# Side-chain requirements for a minibinder against a Microbulbifer ArsR family regulator

The site considered here, on an ArsR family transcriptional regulator from Microbulbifer, poses a problem of mixed chemistry. Its helices present a nonpolar patch of leucine, alanine and tryptophan, bordered by acidic and basic side chains. A binder must cover the patch while accommodating charges that are costly to remove from water.

Target sequence: MEAIQLYKHLGEETRLRILLLIAAEDELCVCELTAATGESQPKISRHLGLLRQAGLLEDERRGKWVFYRIGRDVDAWAWEILATTLKSNPDCLAQDQKRLAAMGSRPKRMRHCSA

Starting minibinder, 80 residues: SRRAHRRAKKRLIRAVKRLKRRLERALRRVPPGTPRAGRYVFAIANAEVAIRRFEYGNEPDLENVVIQLEDLVEVLERTL

Backbone model:
């Protein structure tokens, strides 16, 4: 991936938060991301599509759920930019992670998403 | 109980710190610039942020951080 394309994605607030949340949590589904970010599901799905098309995310179907992870071929320098962003902005995900935690642990969260 | 909850949280934060240091040591043996190295760099940063947030009174999901670090350390050390 070219640097300018990565920065284009990171320069969009919702995509930056999506990338950092998934990297920190290992994997997340659309329902978890909508809850965490407070954005609408159609908006989150659109951003996930753009990130997947760019190779920054990969998806995996498990039963009726689709989980998103950071792409397996994402370059080390891209990871280092994400890491530096998080370390220098330690509270940037604080509200997102609070909303995610309020859903409960993974078993309980998935039940809420099924409803 | 409140005492049991405090002890559990103290054990979790100690585990995060130990696993972070263990991951740092193992990572020094990995060629820089590989995609796998980047994921470990991020995991270390995430652990640092979780430790700082806990020390400033926030309650991050330390159990999840421990699980992720344990998995990453195990994989990395096995491949060295």
């Amino acid at each position: 991936m070219e640097a300018i394309q990565l920065y284009k994605h990171l320069g969009e607030e919702t995509r930056l938060r999506i990338l950092l949340l998934i990297a920190a949590e290992d994997e997340l589904c659309v329902c978890e991301l909508t809850a965490a970010t407070g954005e609408s599901q159609p908006k989150i799905s659109r951003h996930l599509g753009l990130l997947r098309q760019a190779g920054l995310l990969e998806d995996e179907r498990r039963g009726k759920w689709v989980f998103y992870r950071i792409g397996r071929d994402v370059d080390a320098w891209a990871w280092e930019i994400l890491a530096t962003t998080l370390k220098s902005n330690p509270d940037c995900l604080a509200q997102d992670q609070k909303r995610l935690a309020a859903m409960g642990s993974r078993p309980k969260r998935m039940r809420h998403c099924s409803a | 109980s409140r005492r049991a909850h405090r002890r559990a949280k103290k054990r979790l934060i100690r585990a995060v710190k130990r696993l972070k240091r263990r991951l740092e040591r193992a990572l020094r043996r990995v060629p820089p610039g590989t995609p796998r190295a980047g994921r470990y760099v991020f995991a270390i940063a995430n652990a640092e942020v979780a430790i700082r947030r806990f020390e400033y009174g926030n309650e991050p999901d330390l159990e999840n951080v421990v699980i992720q670090l344990e998995d990453l350390v195990e994989v990395l050390e096995r491949t060295l």

All structures and outcomes below are computed predictions, with no experimental measurements behind them. The starting design meets the target mainly through its second helix, with further hydrogen bonds from its third. Each trial modifies the current lead, initially this design, and substitutions are carried forward only if they improve on it.

## Trial 1: N46Q

Binder Asn46, in helix 2, rests against target Ala24 and Leu86, and N46Q lengthens it by a methylene. By prediction, the substitution likely leaves complex formation about unaffected, so the lead stands. Gln46 gives up Leu86 and hydrogen-bonds to the Ala24 backbone, while binder Gln68 loses its bond to that backbone. The changes may roughly cancel.

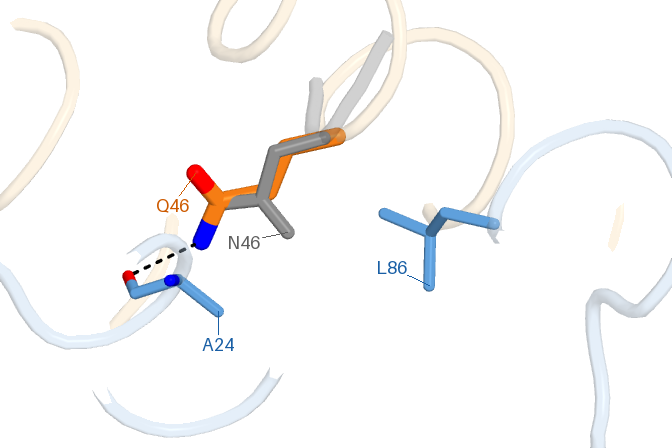
N46Q beside target Ala24 and Leu86, with the old side chain gray, the new one orange and target residues blue. Throughout, dashed lines are the polar contacts of just the one model drawn; the text follows the consensus of the predictions, so the two can differ.

## Trial 2: V41H

V41H places an imidazole in helix 2, where binder Val41 only grazes target Glu80 and Ala83. Predicted affinity is diminished versus the current lead. His41 merely brushes Ala83, and such marginal contacts do not explain the loss.

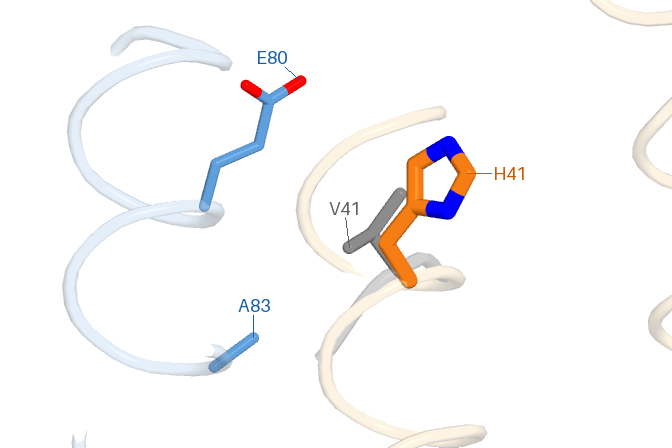
V41H with target Glu80 and Ala83.

## Trial 3: R39L

Binder Arg39, in helix 2, lies against target Trp79 and forms a salt bridge with Asp26, close to the like-charged Arg69. It would seem that R39L leaves modelled affinity lower. Leucine keeps the Trp79 contact but cannot pair with Asp26, suggesting that in this pose the bridge outweighs any repulsion from Arg69.

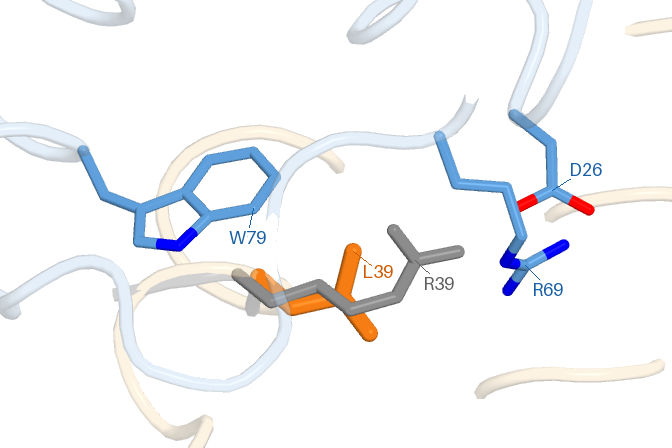
R39L with target Asp26, Arg69 and Trp79.

## Trial 4: A45K

A45K substitutes a long cationic side chain for binder Ala45, whose methyl projects from helix 2 toward target Ala83 and Lys87. It is predicted to disfavor complex formation strongly. No reliable binding geometry emerges, plausibly because lysine crowds a close approach and brings positive charge toward Lys87.

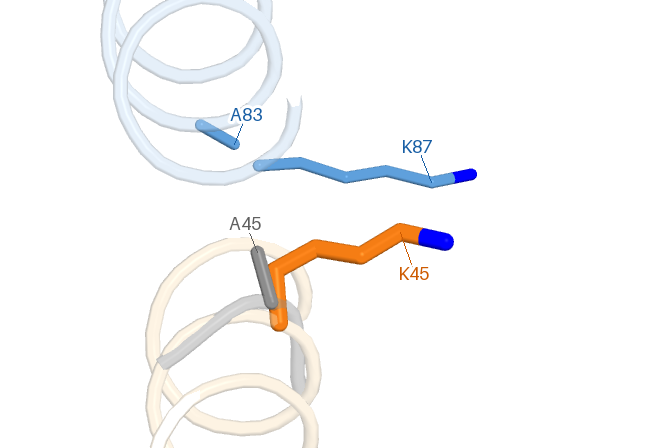
A45K with target Ala83 and Lys87.

## Trial 5: R39W/F42Y/R52M

This trial alters binder Arg39, the partner of target Asp26, along with Phe42 and Arg52 in the same helix. Phe42 nestles among target Leu20, Ala23, Ala24, Trp79, Leu82, Ala83 and Leu86, while Arg52 touches Pro90 and bonds to the Lys87 backbone. Computed affinity is greatly diminished, and the binder cannot be placed with confidence. Burying a tyrosine hydroxyl could be costly, but its effect is inseparable from the loss of both arginines.

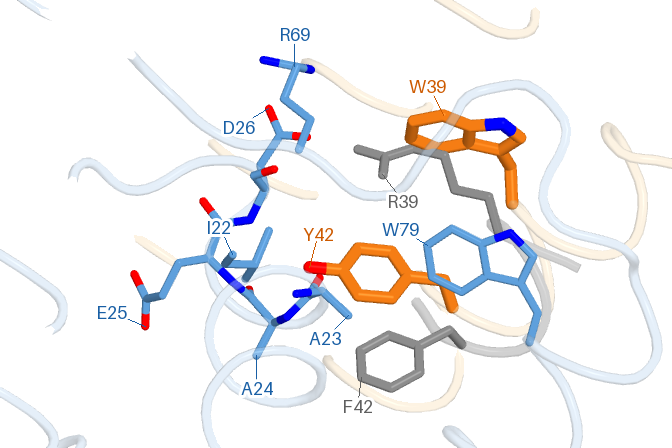
F42Y and R39W laid onto the earlier pose, near target Ala23, Ala24, Asp26 and Trp79.

## Trial 6: A45G

A45G removes the methyl with which binder Ala45 meets target Ala83 and Lys87. This would seem to leave predicted affinity much lower. Gly45 scarcely reaches Lys87, and binder Asn46 loses contact with target Ala24. Poorer packing and the low helix propensity of glycine may both contribute.

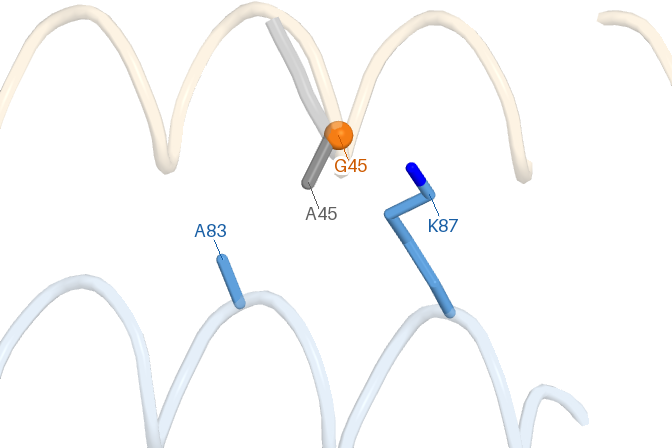
A45G with target Ala83 and Lys87.

## Trial 7: P35V/R39Q/A45M

Binder Pro35, early in helix 2, skims target Arg72, Val74, Ala76 and Trp79. P35V is combined with R39Q, which neutralizes the partner of target Asp26, and A45M, which adds bulk facing Ala83 and Lys87. The set is expected to disfavor complex formation severely. No dependable pose results. Crowding at position 45 would agree with A45K, although no substitution is isolated here.

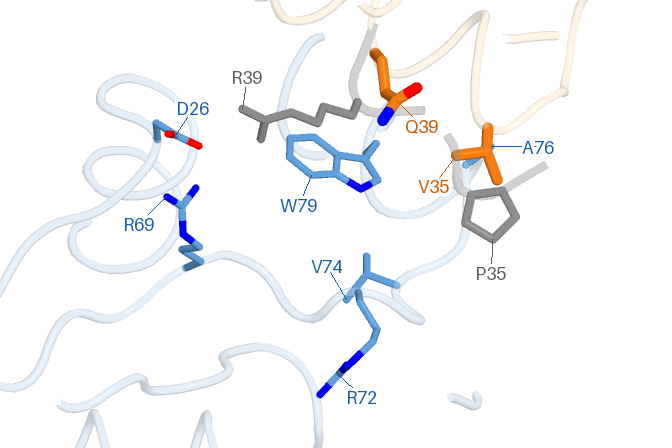
P35V and R39Q with target Asp26, Arg69, Arg72, Val74, Ala76 and Trp79.

## Trial 8: V41P

V41P introduces proline where binder Val41 lightly touches target Glu80 and Ala83. Predicted affinity is improved, and the variant becomes the current lead. Pro41 itself makes no persistent target contact. Binder Arg36 now meets target Arg72 and approaches Arg69, and binder Gln68 trades its Ala24 backbone bond for contact with Glu25. Binder Asn46 loses Ala24, and Glu48 its salt bridge to target Lys87. Proline may adjust the shape of helix 2, but these mixed changes do not clearly explain the gain.

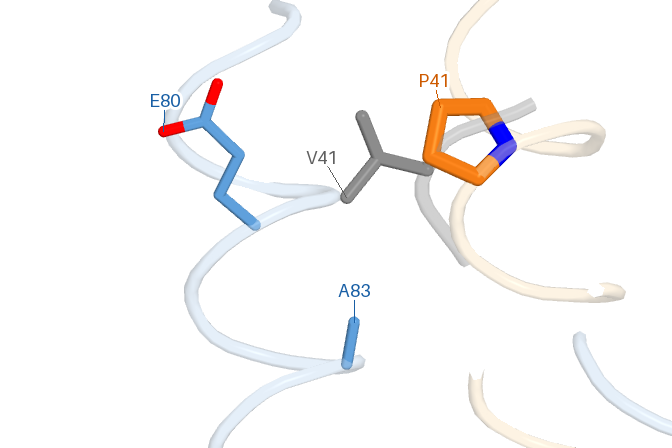
V41P with target Glu80 and Ala83.

## Trial 9: F42M/N46D/N58M

Here methionine replaces binder Phe42 on the nonpolar patch, aspartate replaces Asn46 beside target Leu86, and methionine replaces the loop residue Asn58, which grazes target Asp91. It would seem that these leave computed affinity far lower. The binding mode becomes uncertain. Losing the aromatic ring and placing a carboxylate against leucine are both possible causes.

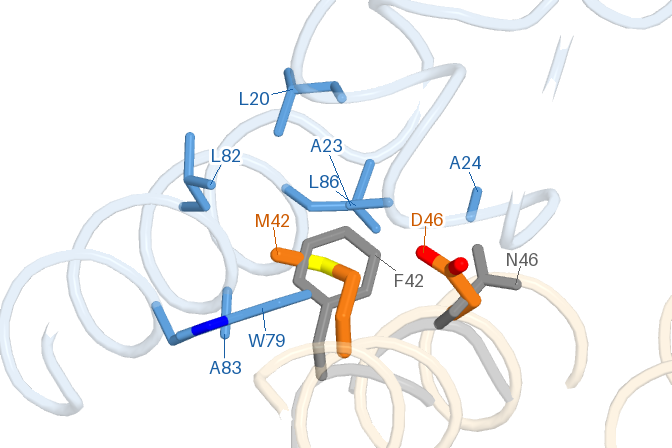
F42M and N46D laid onto the earlier pose, near target Ala24, Trp79 and Leu86.

## Trial 10: A45V/E48Q/V49S

These helix 2 substitutions surround target Lys87. Binder Ala45 contacts it and Ala83, Glu48 just reaches it, and Val49 contacts it along with Leu86 and Pro90. In the model, the combination strongly disfavors complex formation and yields no trustworthy arrangement. Branching at position 45, lost charge at 48 and reduced nonpolar surface at 49 could each matter.

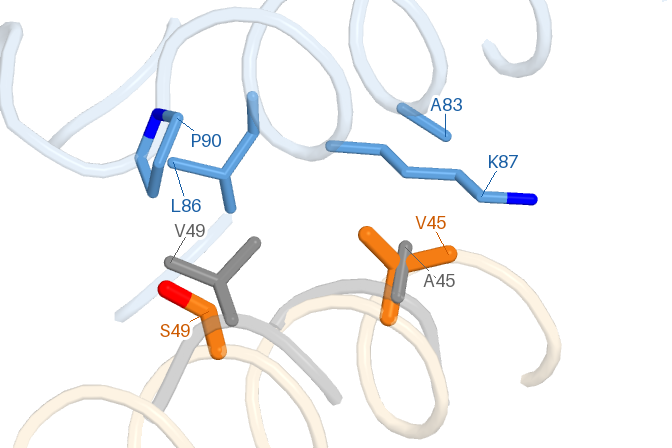
A45V and V49S with target Ala83, Leu86, Lys87 and Pro90.

## Trial 11: R36K/F42Y/R52A

Binder Arg36, in helix 2, pairs with target Asp26, bonds to the Ile70 backbone and lies along Arg69 and Arg72. It becomes lysine, while Phe42 gains a hydroxyl on the nonpolar patch and Arg52, bonded to the backbone of target Lys87, is truncated. Expected affinity is sharply diminished versus the current lead, with no well-defined complex. F42Y recurs from trial 5, which casts suspicion on it without isolating it.

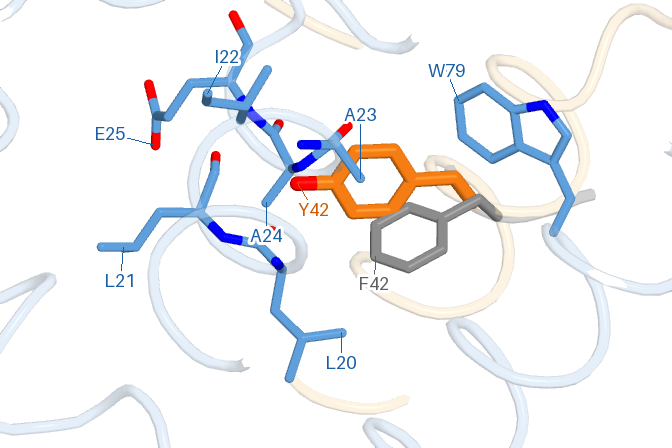
F42Y laid onto the earlier pose, near target Leu20, Ala23, Ala24 and Trp79.

## Trial 12: R39E/F42L/R52E

Charge is reversed at binder Arg39 and Arg52, which engage target Asp26 and the Lys87 backbone respectively, and leucine replaces Phe42 on the patch. This appears to leave modelled affinity much lower, and the pose is unresolved. Glutamate could repel Asp26 and cannot donate the backbone hydrogen bond, while leucine may cover the patch less fully.

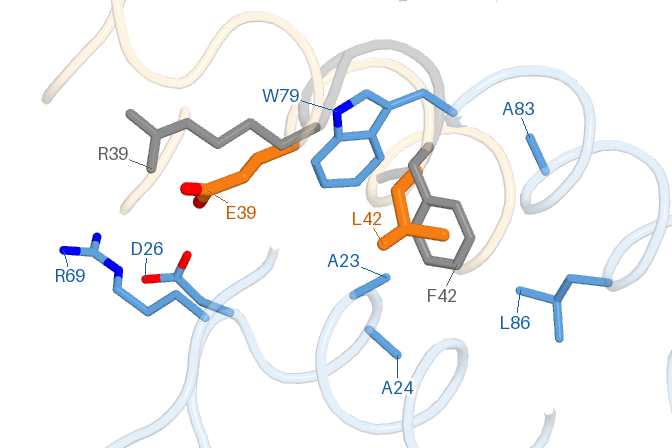
F42L and R39E laid onto the earlier pose, near target Ala24, Asp26, Arg69 and Trp79.

## Trial 13: G38V/R39L/F42L

Binder Gly38, in helix 2, brushes target Trp79, against which Arg39 and Phe42 also rest. Making all three aliphatic is predicted to disfavor complex formation heavily. No credible placement is found, suggesting that hydrophobic character alone cannot replace the original shapes and charge around Trp79.

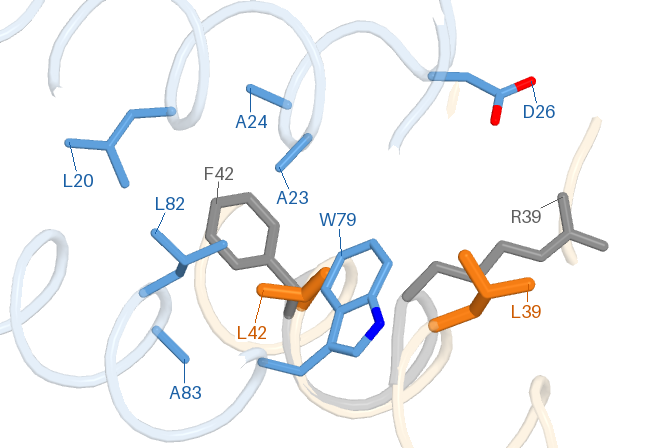
F42L and R39L laid onto the earlier pose, near target Leu20, Asp26, Trp79 and Leu82.

## Trial 14: F42I

F42I changes only binder Phe42, whose ring spans the patch from target Leu20 and Ala24 to Trp79 and Leu86. Predicted affinity is greatly diminished, and the binder has no reliable position. The loss is attributable to this residue alone. Shorter, β-branched isoleucine probably cannot fill the space occupied by a flat ring.

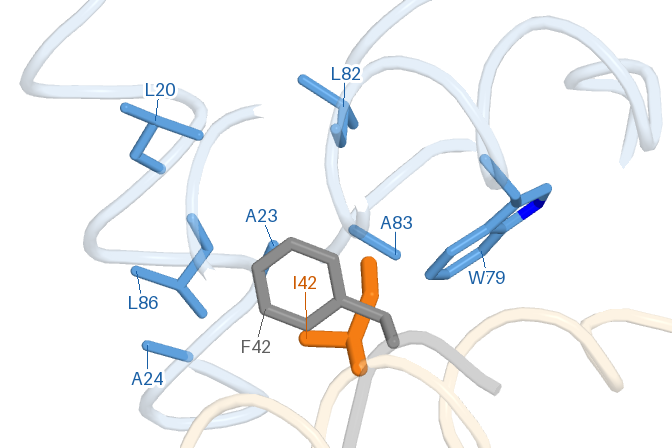
F42I with target Leu20, Ala23, Ala24, Trp79, Leu82, Ala83 and Leu86.

## Trial 15: R36M/F42Y/V49A

Tyrosine again replaces binder Phe42 on the patch, now with neutralization of Arg36, a partner of target Asp26, and shortening of Val49, which touches target Leu86, Lys87 and Pro90. It would seem that computed affinity is left far lower. No convincing pose is obtained, as with the other Tyr42 variants, although the accompanying substitutions could also be responsible.

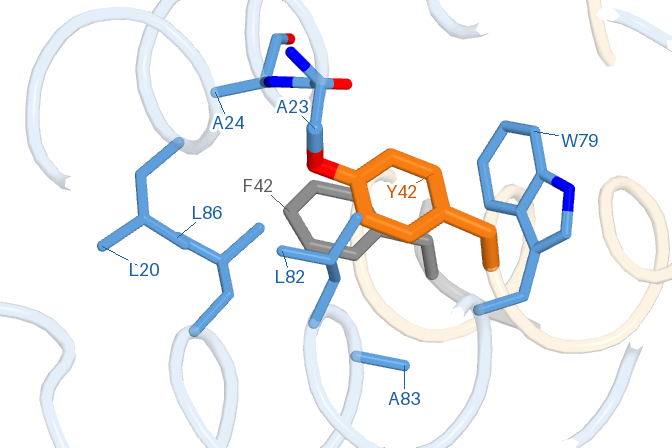
F42Y with target Leu20, Ala23, Ala24, Trp79, Leu82, Ala83 and Leu86.

## Trial 16: R36A/R39I/R53S

This trial removes three arginines from binder helix 2. Arg36 and Arg39 pair with target Asp26, while Arg53 pairs with Asp91 and touches Pro90 and Ala94. By prediction, the set strongly disfavors complex formation. The geometry is indeterminate, perhaps because ionic anchors disappear from both ends of the helix at once.

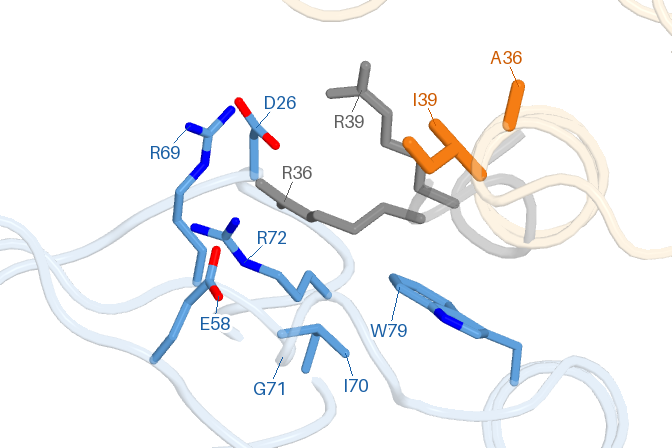
R36A and R39I laid onto the earlier pose, near target Asp26, Arg69, Ile70, Arg72 and Trp79.

## Trial 17: Y40L/V65T/D71T

Leucine replaces binder Tyr40 in helix 2, and threonines replace Val65 and Asp71 in helix 3. None of the original residues contacts the target consistently. Predicted affinity is greatly improved, and this variant, retaining V41P, becomes the current lead.

Of the new residues, only Thr71 even grazes the target, at Glu25, but the pose shifts. Binder Asn46 now touches target Ala24 and bonds to its backbone, and Glu48 regains its bridge to Lys87. Meanwhile binder Arg36 moves away from target Arg69 and Arg72, and Arg39 loses its bridge to Asp26. The benefit may come from reseating the binder, or from removing negative charge near Glu25, and cannot be assigned to any one substitution.

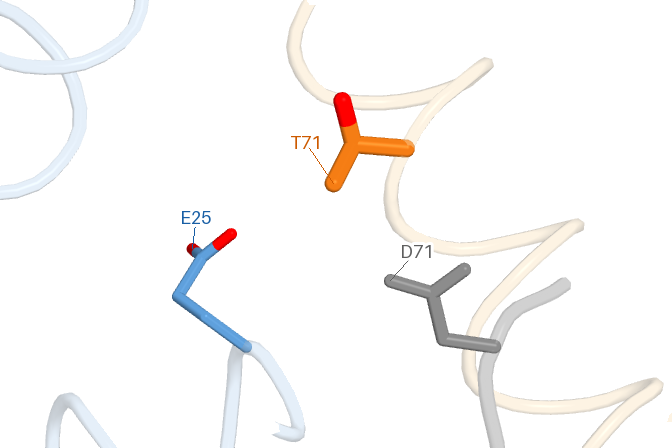
D71T beside target Glu25, with the old binder laid onto the new pose.

## Trial 18: N46L

N46L removes the amide with which binder Asn46 bonds to the backbone of target Ala24. This would seem to leave modelled affinity much lower. Leu46 contacts Ala24 and Leu86 but cannot make that bond. Although some interactions return, including the bridge from binder Arg39 to target Asp26, binder Arg53 loses its bond to target Gln97, and binder Glu59 and Asn64 lose polar links to target Lys98. An amide may help position the binder, consistent with the earlier tolerance of glutamine.

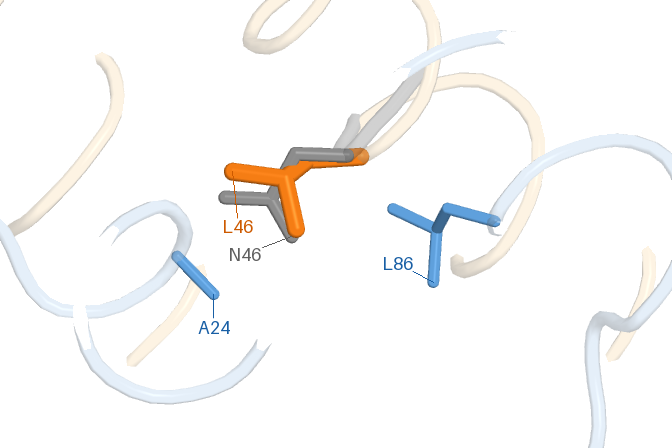
N46L with target Ala24 and Leu86.

## Trial 19: E48K

E48K reverses the charge of binder Glu48, the salt-bridge partner of target Lys87. It is expected to disfavor complex formation strongly, and no secure pose remains. Since V41P improved the design despite losing this bridge, repulsion between the lysines probably adds to the penalty.

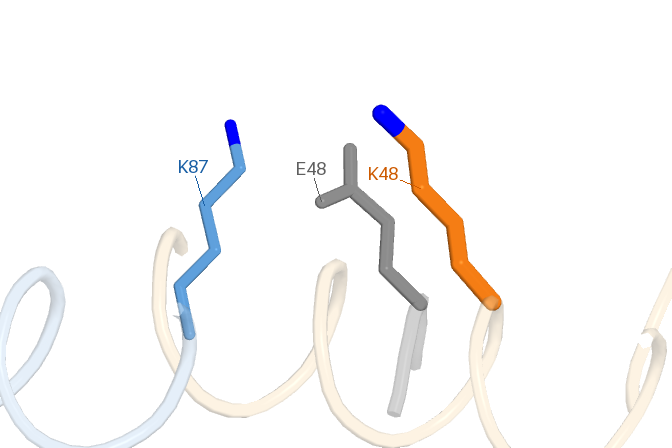
E48K laid onto the earlier pose, beside target Lys87.

## The resulting design

The best design overall is that of trial 17. It carries Y40L/V41P/V65T/D71T, has a confidently modelled interface and is predicted to bind far better than the start.

Final sequence: SRRAHRRAKKRLIRAVKRLKRRLERALRRVPPGTPRAGRLPFAIANAEVAIRRFEYGNEPDLENTVIQLETLVEVLERTL

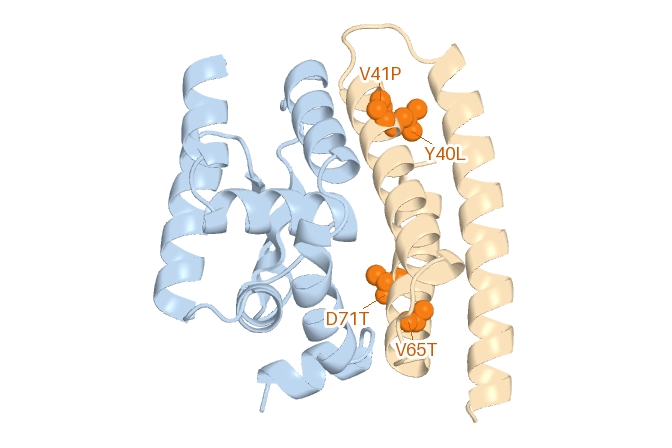
The final complex, with the target pale blue, the binder pale orange and side chains that differ from the start as orange spheres.

## What the target wants from a binder

The predictions favor a closely fitted nonpolar center on binder helix 2, with phenylalanine at position 42 against target Ala23, Ala24, Trp79, Leu82, Ala83 and Leu86. Alanine is preferred at 45, where both glycine and lysine fare much worse in the starting pose. Binder Val49 extends the nonpolar contact to target Pro90, although it is never varied alone.

Around this center, the predictions favor an amide at binder position 46 for the backbone of target Ala24, a carboxylate at 48 for Lys87, and arginine over leucine at 39 beside Trp79, although its Asp26 bridge is absent from the final pose. Further contacts are not individually tested: binder Arg53 and Gln68 meet target Gln97, Glu59 and Asn64 meet Lys98, Ile67 meets Ala101, and Val75 and Arg78 meet Asp26.

The changes to avoid are losing the ring at binder position 42, altering the size of 45, making 46 nonpolar and placing positive charge opposite target Lys87. Tyrosine at 42 and removal of several interface arginines are suspect, though seen only in combinations. Both predicted gains arise at positions with little or no target contact, which favors preserving the central side chains while varying those that may govern how they are presented.